# Fitting a nanobody to a helical face of polyprenyl synthetase

This site on an Actinomycetota polyprenyl synthetase mixes small nonpolar side chains with charged ones, many of them acidic. A binder has to cover the nonpolar patches while leaving each charge either a partner or access to water.

Target sequence: MTRCRLKTGALFEAAARLGALVAADPPEAFAGFASAIGVAFQLFDDVLDVVGPPEVTGKPRGTDLLDGTATLPLLLARERDPGLRALDVRSVTTPELAADVCDRIVATGATTETEDRARTLVEQALAALPDGLDGGRSGALRLIARGVVDRRL

Starting nanobody: QLQLVESGGGLVQAGGSLRLSCTASGFDGAMGWFRQGPGKEREFVASIIWSSGTTYYADSVKGRFTISRDNAKNTLYLQMNSLKSEDTAVYYCAAQVRDYDSGFPLFKYWGKGTRVTVSS

All structures and binding outcomes here are computed, not measured. Numbering runs sequentially along each chain and follows no antibody scheme.

Initially, binder Ala30, Ser47, Ile49, Tyr56 and Phe107 surround target Ala107, while binder Tyr100, Phe104 and Leu106 cover the target stretch from Val51 to Pro53. Each trial changes the reference, the best binder so far, and changes carry forward only when a variant replaces it.

## Around target Ala107

Trial 1 combines Tyr56→Arg and Leu106→Gln. The tyrosine hydrogen-bonds to target Asp81 and lies against Ala107 and Thr108; the leucine touches target Val51. The variant ranks worse. It has no reliable pose, but lost nonpolar packing may outweigh any attraction between arginine and aspartate.

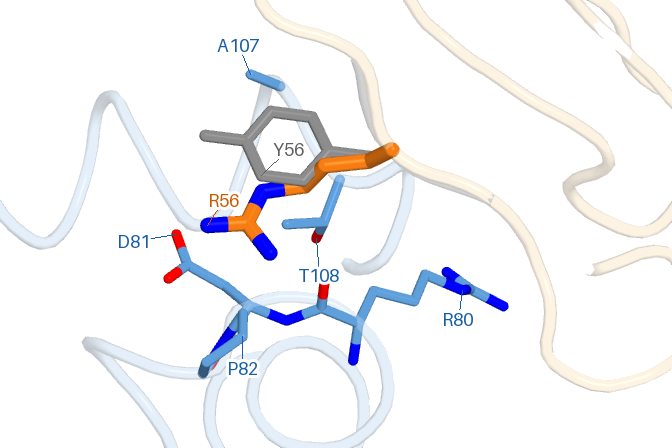
Tyr56→Arg is overlaid on the reference pose near target Asp81 and Ala107, with the old side chain gray, the new orange and target residues blue. The close-ups each come from a single predicted structure, whose polar contacts are dashed; only those that persist from model to model count as bonds in the text.

Trial 2 makes Ala30→Ile, enlarging a side chain that rests on target Ala107. This is computed to be unfavorable. The placement is uncertain, though a branched side chain may be hard to accommodate among this reference's other residues.

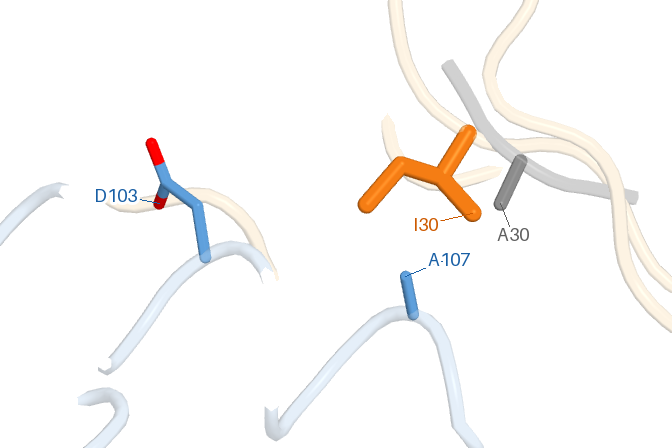
Ala30→Ile is shown with target Asp103 and Ala107.

In trial 3, Ser47→His replaces a hydrogen-bond partner of the target Ala107 backbone. The result is a poorer predicted binder. Its contacts are unresolved; an imidazole ring probably cannot reproduce the small hydroxyl's geometry.

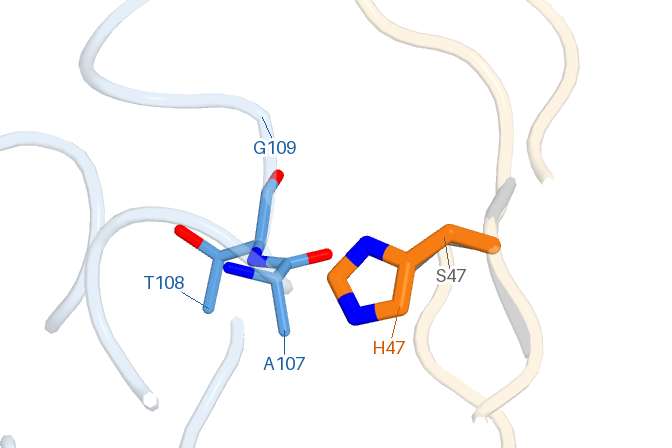
Ser47→His is overlaid on the reference pose beside target Ala107, Thr108 and Gly109.

Trial 4 pairs Tyr56→Asn with Phe107→Lys, replacing two rings that touch target Ala107. The pair is predicted to be deleterious. No dependable structure emerges, and losing either ring could uncover nonpolar surface.

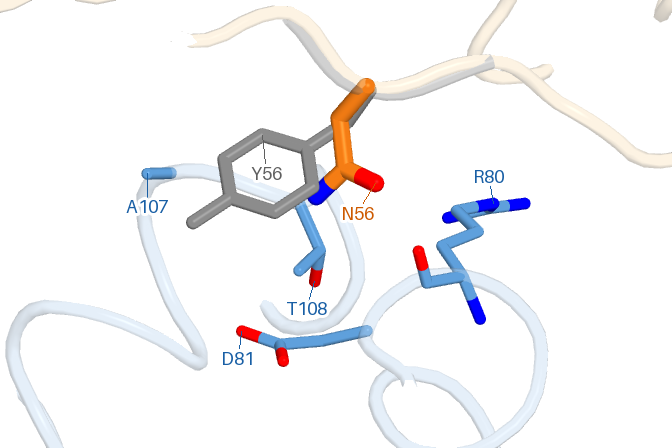
Tyr56→Asn is overlaid on the reference pose near target Asp81, Ala107 and Thr108.

## Target Val106 and the Asp81 edge

Trial 5 tests Gln96→Phe, where the glutamine only grazes target Val106. The variant ranks better and becomes the reference. The phenylalanine packs against that valine, suggesting a gain from burying nonpolar surface.

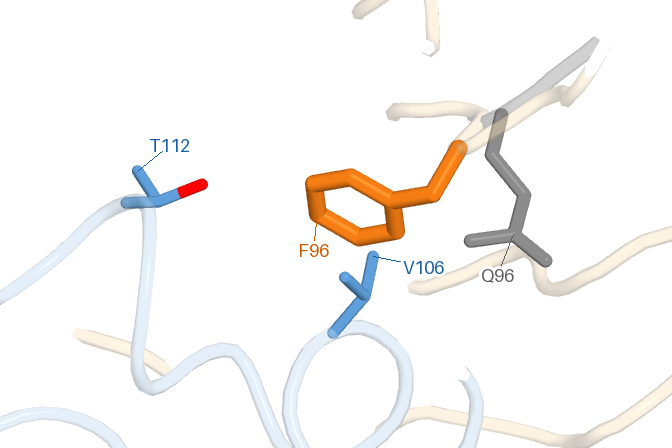
Gln96→Phe is shown with target Val106 and Thr112.

Trial 6 makes Tyr56→Asp, Phe96→Asn and Gly103→Lys. The tyrosine now touches target Arg80 alongside its earlier partners, the phenylalanine covers target Val106, and the glycine has no consistent contact. This is a far poorer predicted binder, with no trustworthy pose. Removing two rings and placing a carboxylate near target Asp81 are plausible costs.

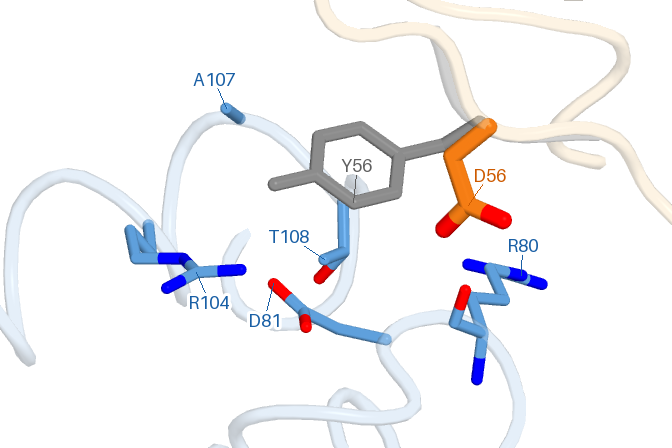
Tyr56→Asp is overlaid on the reference pose near target Arg80, Asp81 and Arg104.

Trial 7 couples Tyr56→Thr, at that same patch, with Pro105→Gln, where the proline brushes target Val51. Together they are computed to be strongly unfavorable. The geometry is unclear: threonine may be too short to reach target Asp81, and replacing proline may loosen the binder loop.

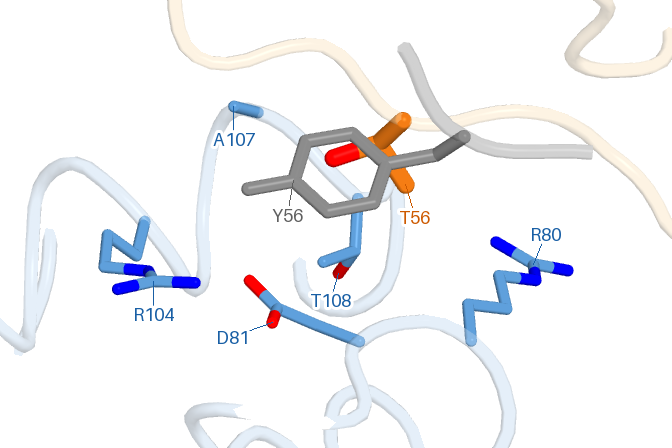
Tyr56→Thr appears with target Arg80, Asp81 and Ala107.

## From target Val51 to Asp103

Trial 8 makes Phe104→Leu, at a ring that only skims target Pro53 in this reference. It ranks worse. The leucine lightly touches target Val51, and such marginal contacts do not explain the result.

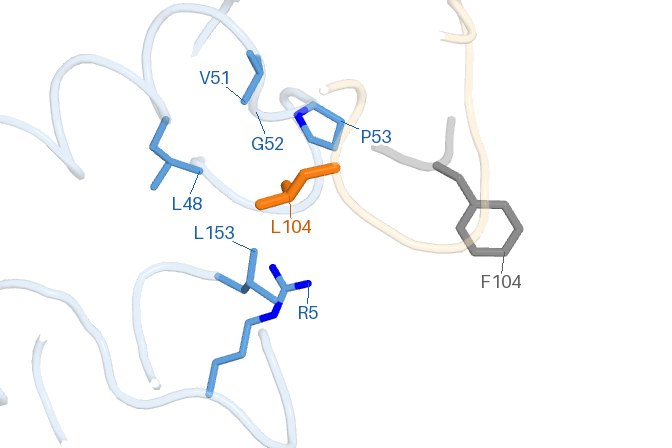
Phe104→Leu is shown near target Val51, Gly52 and Pro53, with the old binder overlaid on the new pose.

Trial 9 combines Phe96→Tyr, Arg98→Met and Gly103→Val. The phenylalanine rests on target Val106, the arginine forms a salt bridge with target Asp103, and the glycine lacks a regular partner. The set is predicted to be strongly deleterious. Methionine cannot keep the salt bridge, a possible cause, although no reliable pose is available.

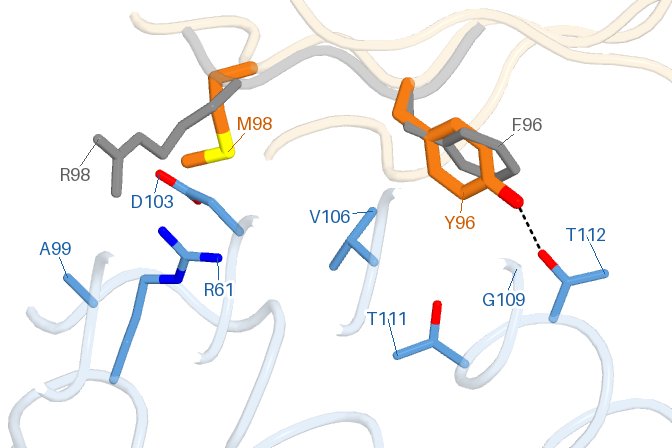
Phe96→Tyr and Arg98→Met appear with target Asp103, Val106 and Thr112.

Trial 10 makes Ile49→Tyr and Arg98→Asp, at residues touching target Ala107 and Asp103, respectively. The variant ranks far worse and cannot be placed with confidence. Charge attraction may have turned into repulsion, and the tyrosine may crowd the alanine.

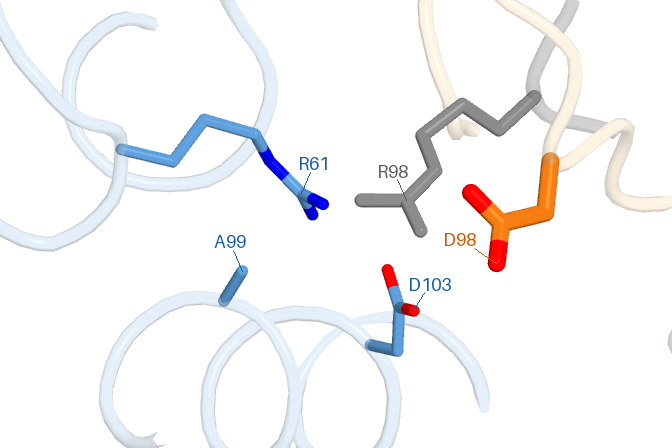
Arg98→Asp is shown with target Arg61, Ala99 and Asp103.

Trial 11 introduces Ala30→Phe, Leu106→Tyr and Lys108→Tyr. The alanine meets target Ala107 and the leucine target Val51, while the lysine has no stable contact. The combination is computed to be highly unfavorable. Its arrangement is uncertain, but the added rings may be too bulky.

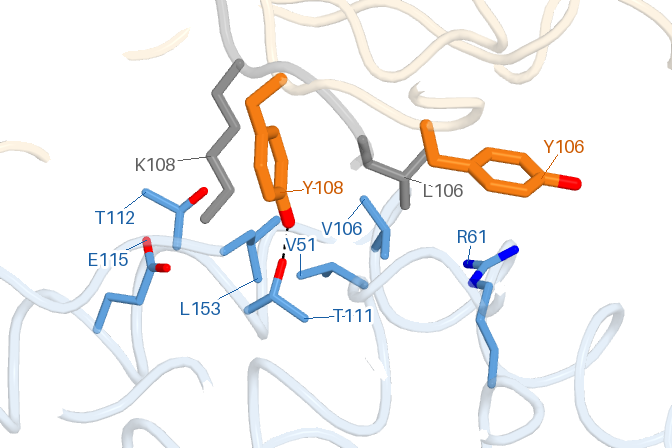
Leu106→Tyr and Lys108→Tyr appear with target Val51, Thr111 and Glu115.

## The long binder loop and target Val106

Trial 12 brings together Ala30→Ile, Phe96→Gly and Pro105→Leu. The old residues touch target Ala107, Val106 and, faintly, Val51, respectively. This is a better predicted binder and becomes the reference.

The pose shifts. Binder Ile30 spans target Val106 and Ala107, Gly96 has no lasting contact, and Leu105 grazes the same valine. Binder Phe44 gains a backbone hydrogen bond to target Glu113, while binder Tyr56 loses its packing against target Arg80. Since Ala30→Ile alone ranks worse in trial 2, its effect appears to depend on context. Perhaps the altered loop lets isoleucine take over the valine that phenylalanine covered.

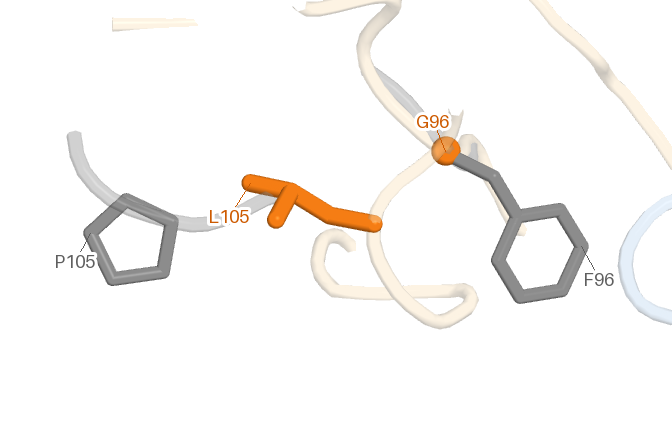
Pro105→Leu and Phe96→Gly are shown with the old binder overlaid on the new pose and no target residue near enough to draw.

Trial 13 makes Tyr100→Glu and Leu105→Gly. The tyrosine now has no persistent contact, and the leucine just reaches target Val106. The pair is predicted to be beneficial, and the variant becomes the reference. Glutamate also finds no partner and glycine still grazes the valine, so these contacts leave the gain unexplained.

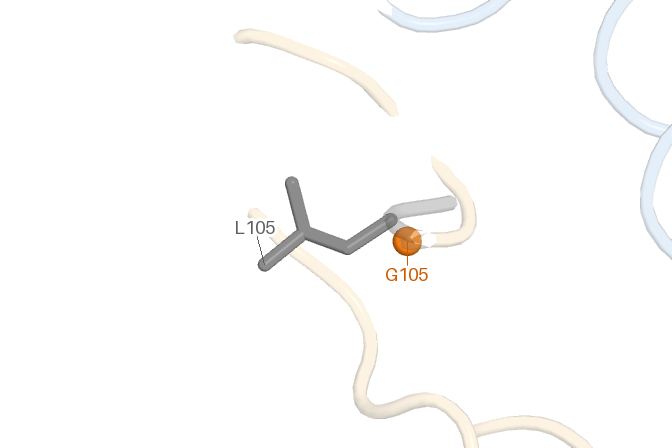
Leu105→Gly is shown with no target residue within drawing range.

Trial 14 tests Phe104→His, Gly105→Leu and Lys108→Leu. The phenylalanine now lies against target Asp103 and Val106, with a backbone hydrogen bond to the aspartate. The glycine brushes that valine, and the lysine has no steady partner. The variant ranks far worse and lacks a dependable pose. The more polar histidine may pack less well, and restoring leucine undoes part of trial 13.

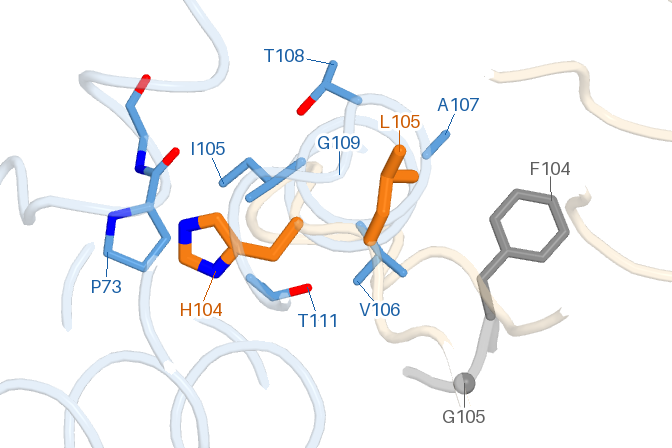
Phe104→His and Gly105→Leu are overlaid on the reference pose near target Val106 and Ala107.

## Target Glu55, Arg61 and Asp103

Trial 15 pairs Asp101→Arg with Gly103→Ser. The aspartate sits near the like-charged target Glu55, and the glycine lightly contacts target Arg61 and Asp103. The outcome is a much poorer predicted binder. The new arginine finds no stable partner. Serine packs against and hydrogen-bonds to target Arg61, but binder Ser102 loses its backbone hydrogen bond to that residue, suggesting a costly loop rearrangement.

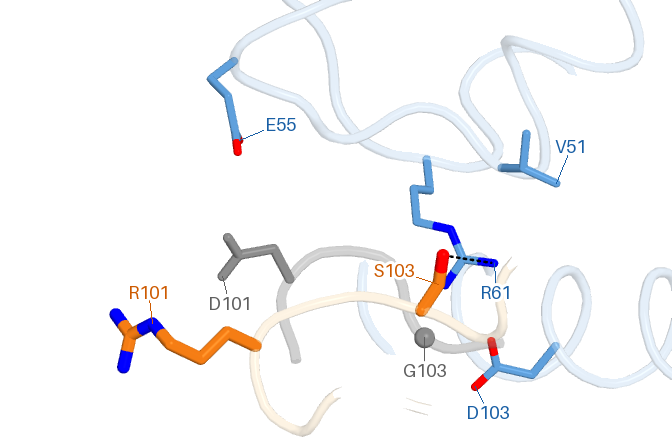
Gly103→Ser and Asp101→Arg appear with target Glu55, Arg61 and Asp103.

Trial 16 makes Gly103→Asp alone, at the same glycine beside target Arg61 and Asp103. It is predicted to be strongly deleterious. The new carboxylate lies close to that of target Asp103. Binder Ser102 and Phe104 lose their backbone hydrogen bonds, and the phenylalanine no longer packs against target Val106. Charge repulsion, added bulk or the loss of glycine's backbone freedom probably displaces the loop.

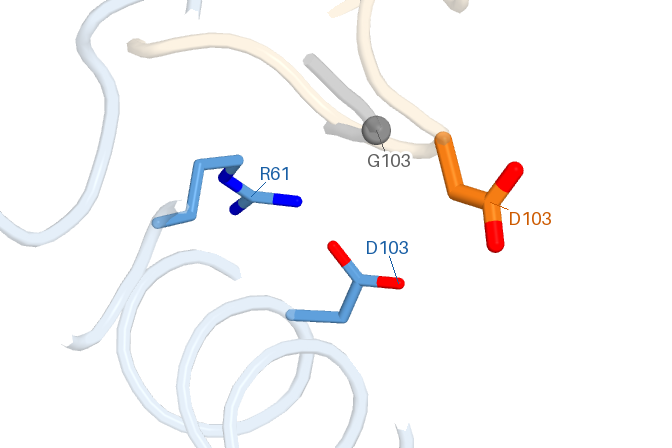
Binder Gly103→Asp is shown with target Arg61 and Asp103.

Trial 17 combines Gly96→Pro, Gly103→Ser and Phe107→Ala. The first glycine has no regular contact, the second skims target Arg61 and Asp103, and the ring grazes target Val106, Gly109 and Thr112. The variant ranks far worse. It adopts a different pose, with proline just touching target Arg104 and neither serine nor alanine holding a contact. Replacing the glycines may restrict the loop's shape, though no single change is isolated.

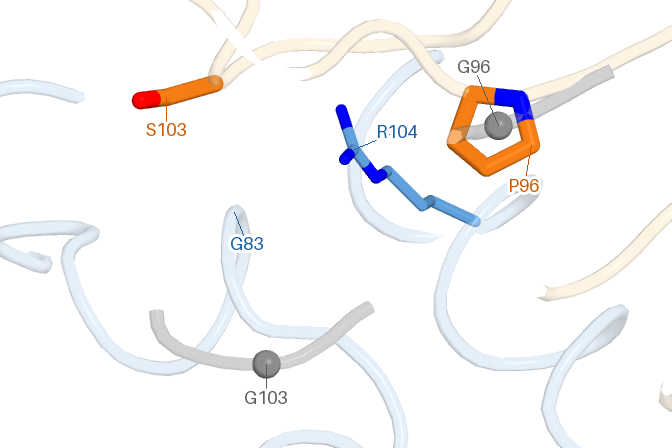
Gly103→Ser and Gly96→Pro appear with target Gly83 and Arg104, with the old binder overlaid on the new pose.

## The whole interface

The best design overall comes from trial 13: QLQLVESGGGLVQAGGSLRLSCTASGFDGIMGWFRQGPGKEREFVASIIWSSGTTYYADSVKGRFTISRDNAKNTLYLQMNSLKSEDTAVYYCAAGVRDEDSGFGLFKYWGKGTRVTVSS

It carries Ala30→Ile, Gln96→Gly, Tyr100→Glu and Pro105→Gly. It is a far better predicted binder than the start, with moderate confidence in the modelled interface.

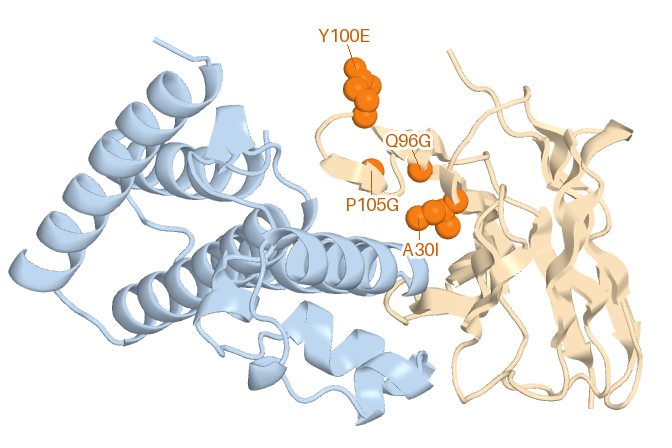
The final complex shows the target in pale blue and the binder in pale orange, with side chains that differ from the start as orange spheres.

The predictions favor nonpolar cover over target Val106 and Ala107, supplied by binder Ile30, Ile49 and Phe104, though Ile30 is favored only alongside loop changes. They also favor a small hydrogen-bonding serine at binder position 47 and tyrosine at 56, which both packs and hydrogen-bonds to target Asp81.

Around this core, binder Leu106 covers target Val47 and Val51. Binder Phe34 and Trp110 meet target Thr112, binder Phe44 lies against target Thr108 and Glu113, and binder Arg42 pairs with target Asp116, although no trial varies these four.

In the long binder loop, the predictions favor glycine at 103, between the backbone hydrogen bonds of Ser102 and Phe104, and accept glycines at 96 and 105 in combination with other changes. They argue against negative charge near target Asp103, against combinations that add rings at binder positions 30 or 49, and against trading the loop's backbone hydrogen bonds for a new side-chain contact.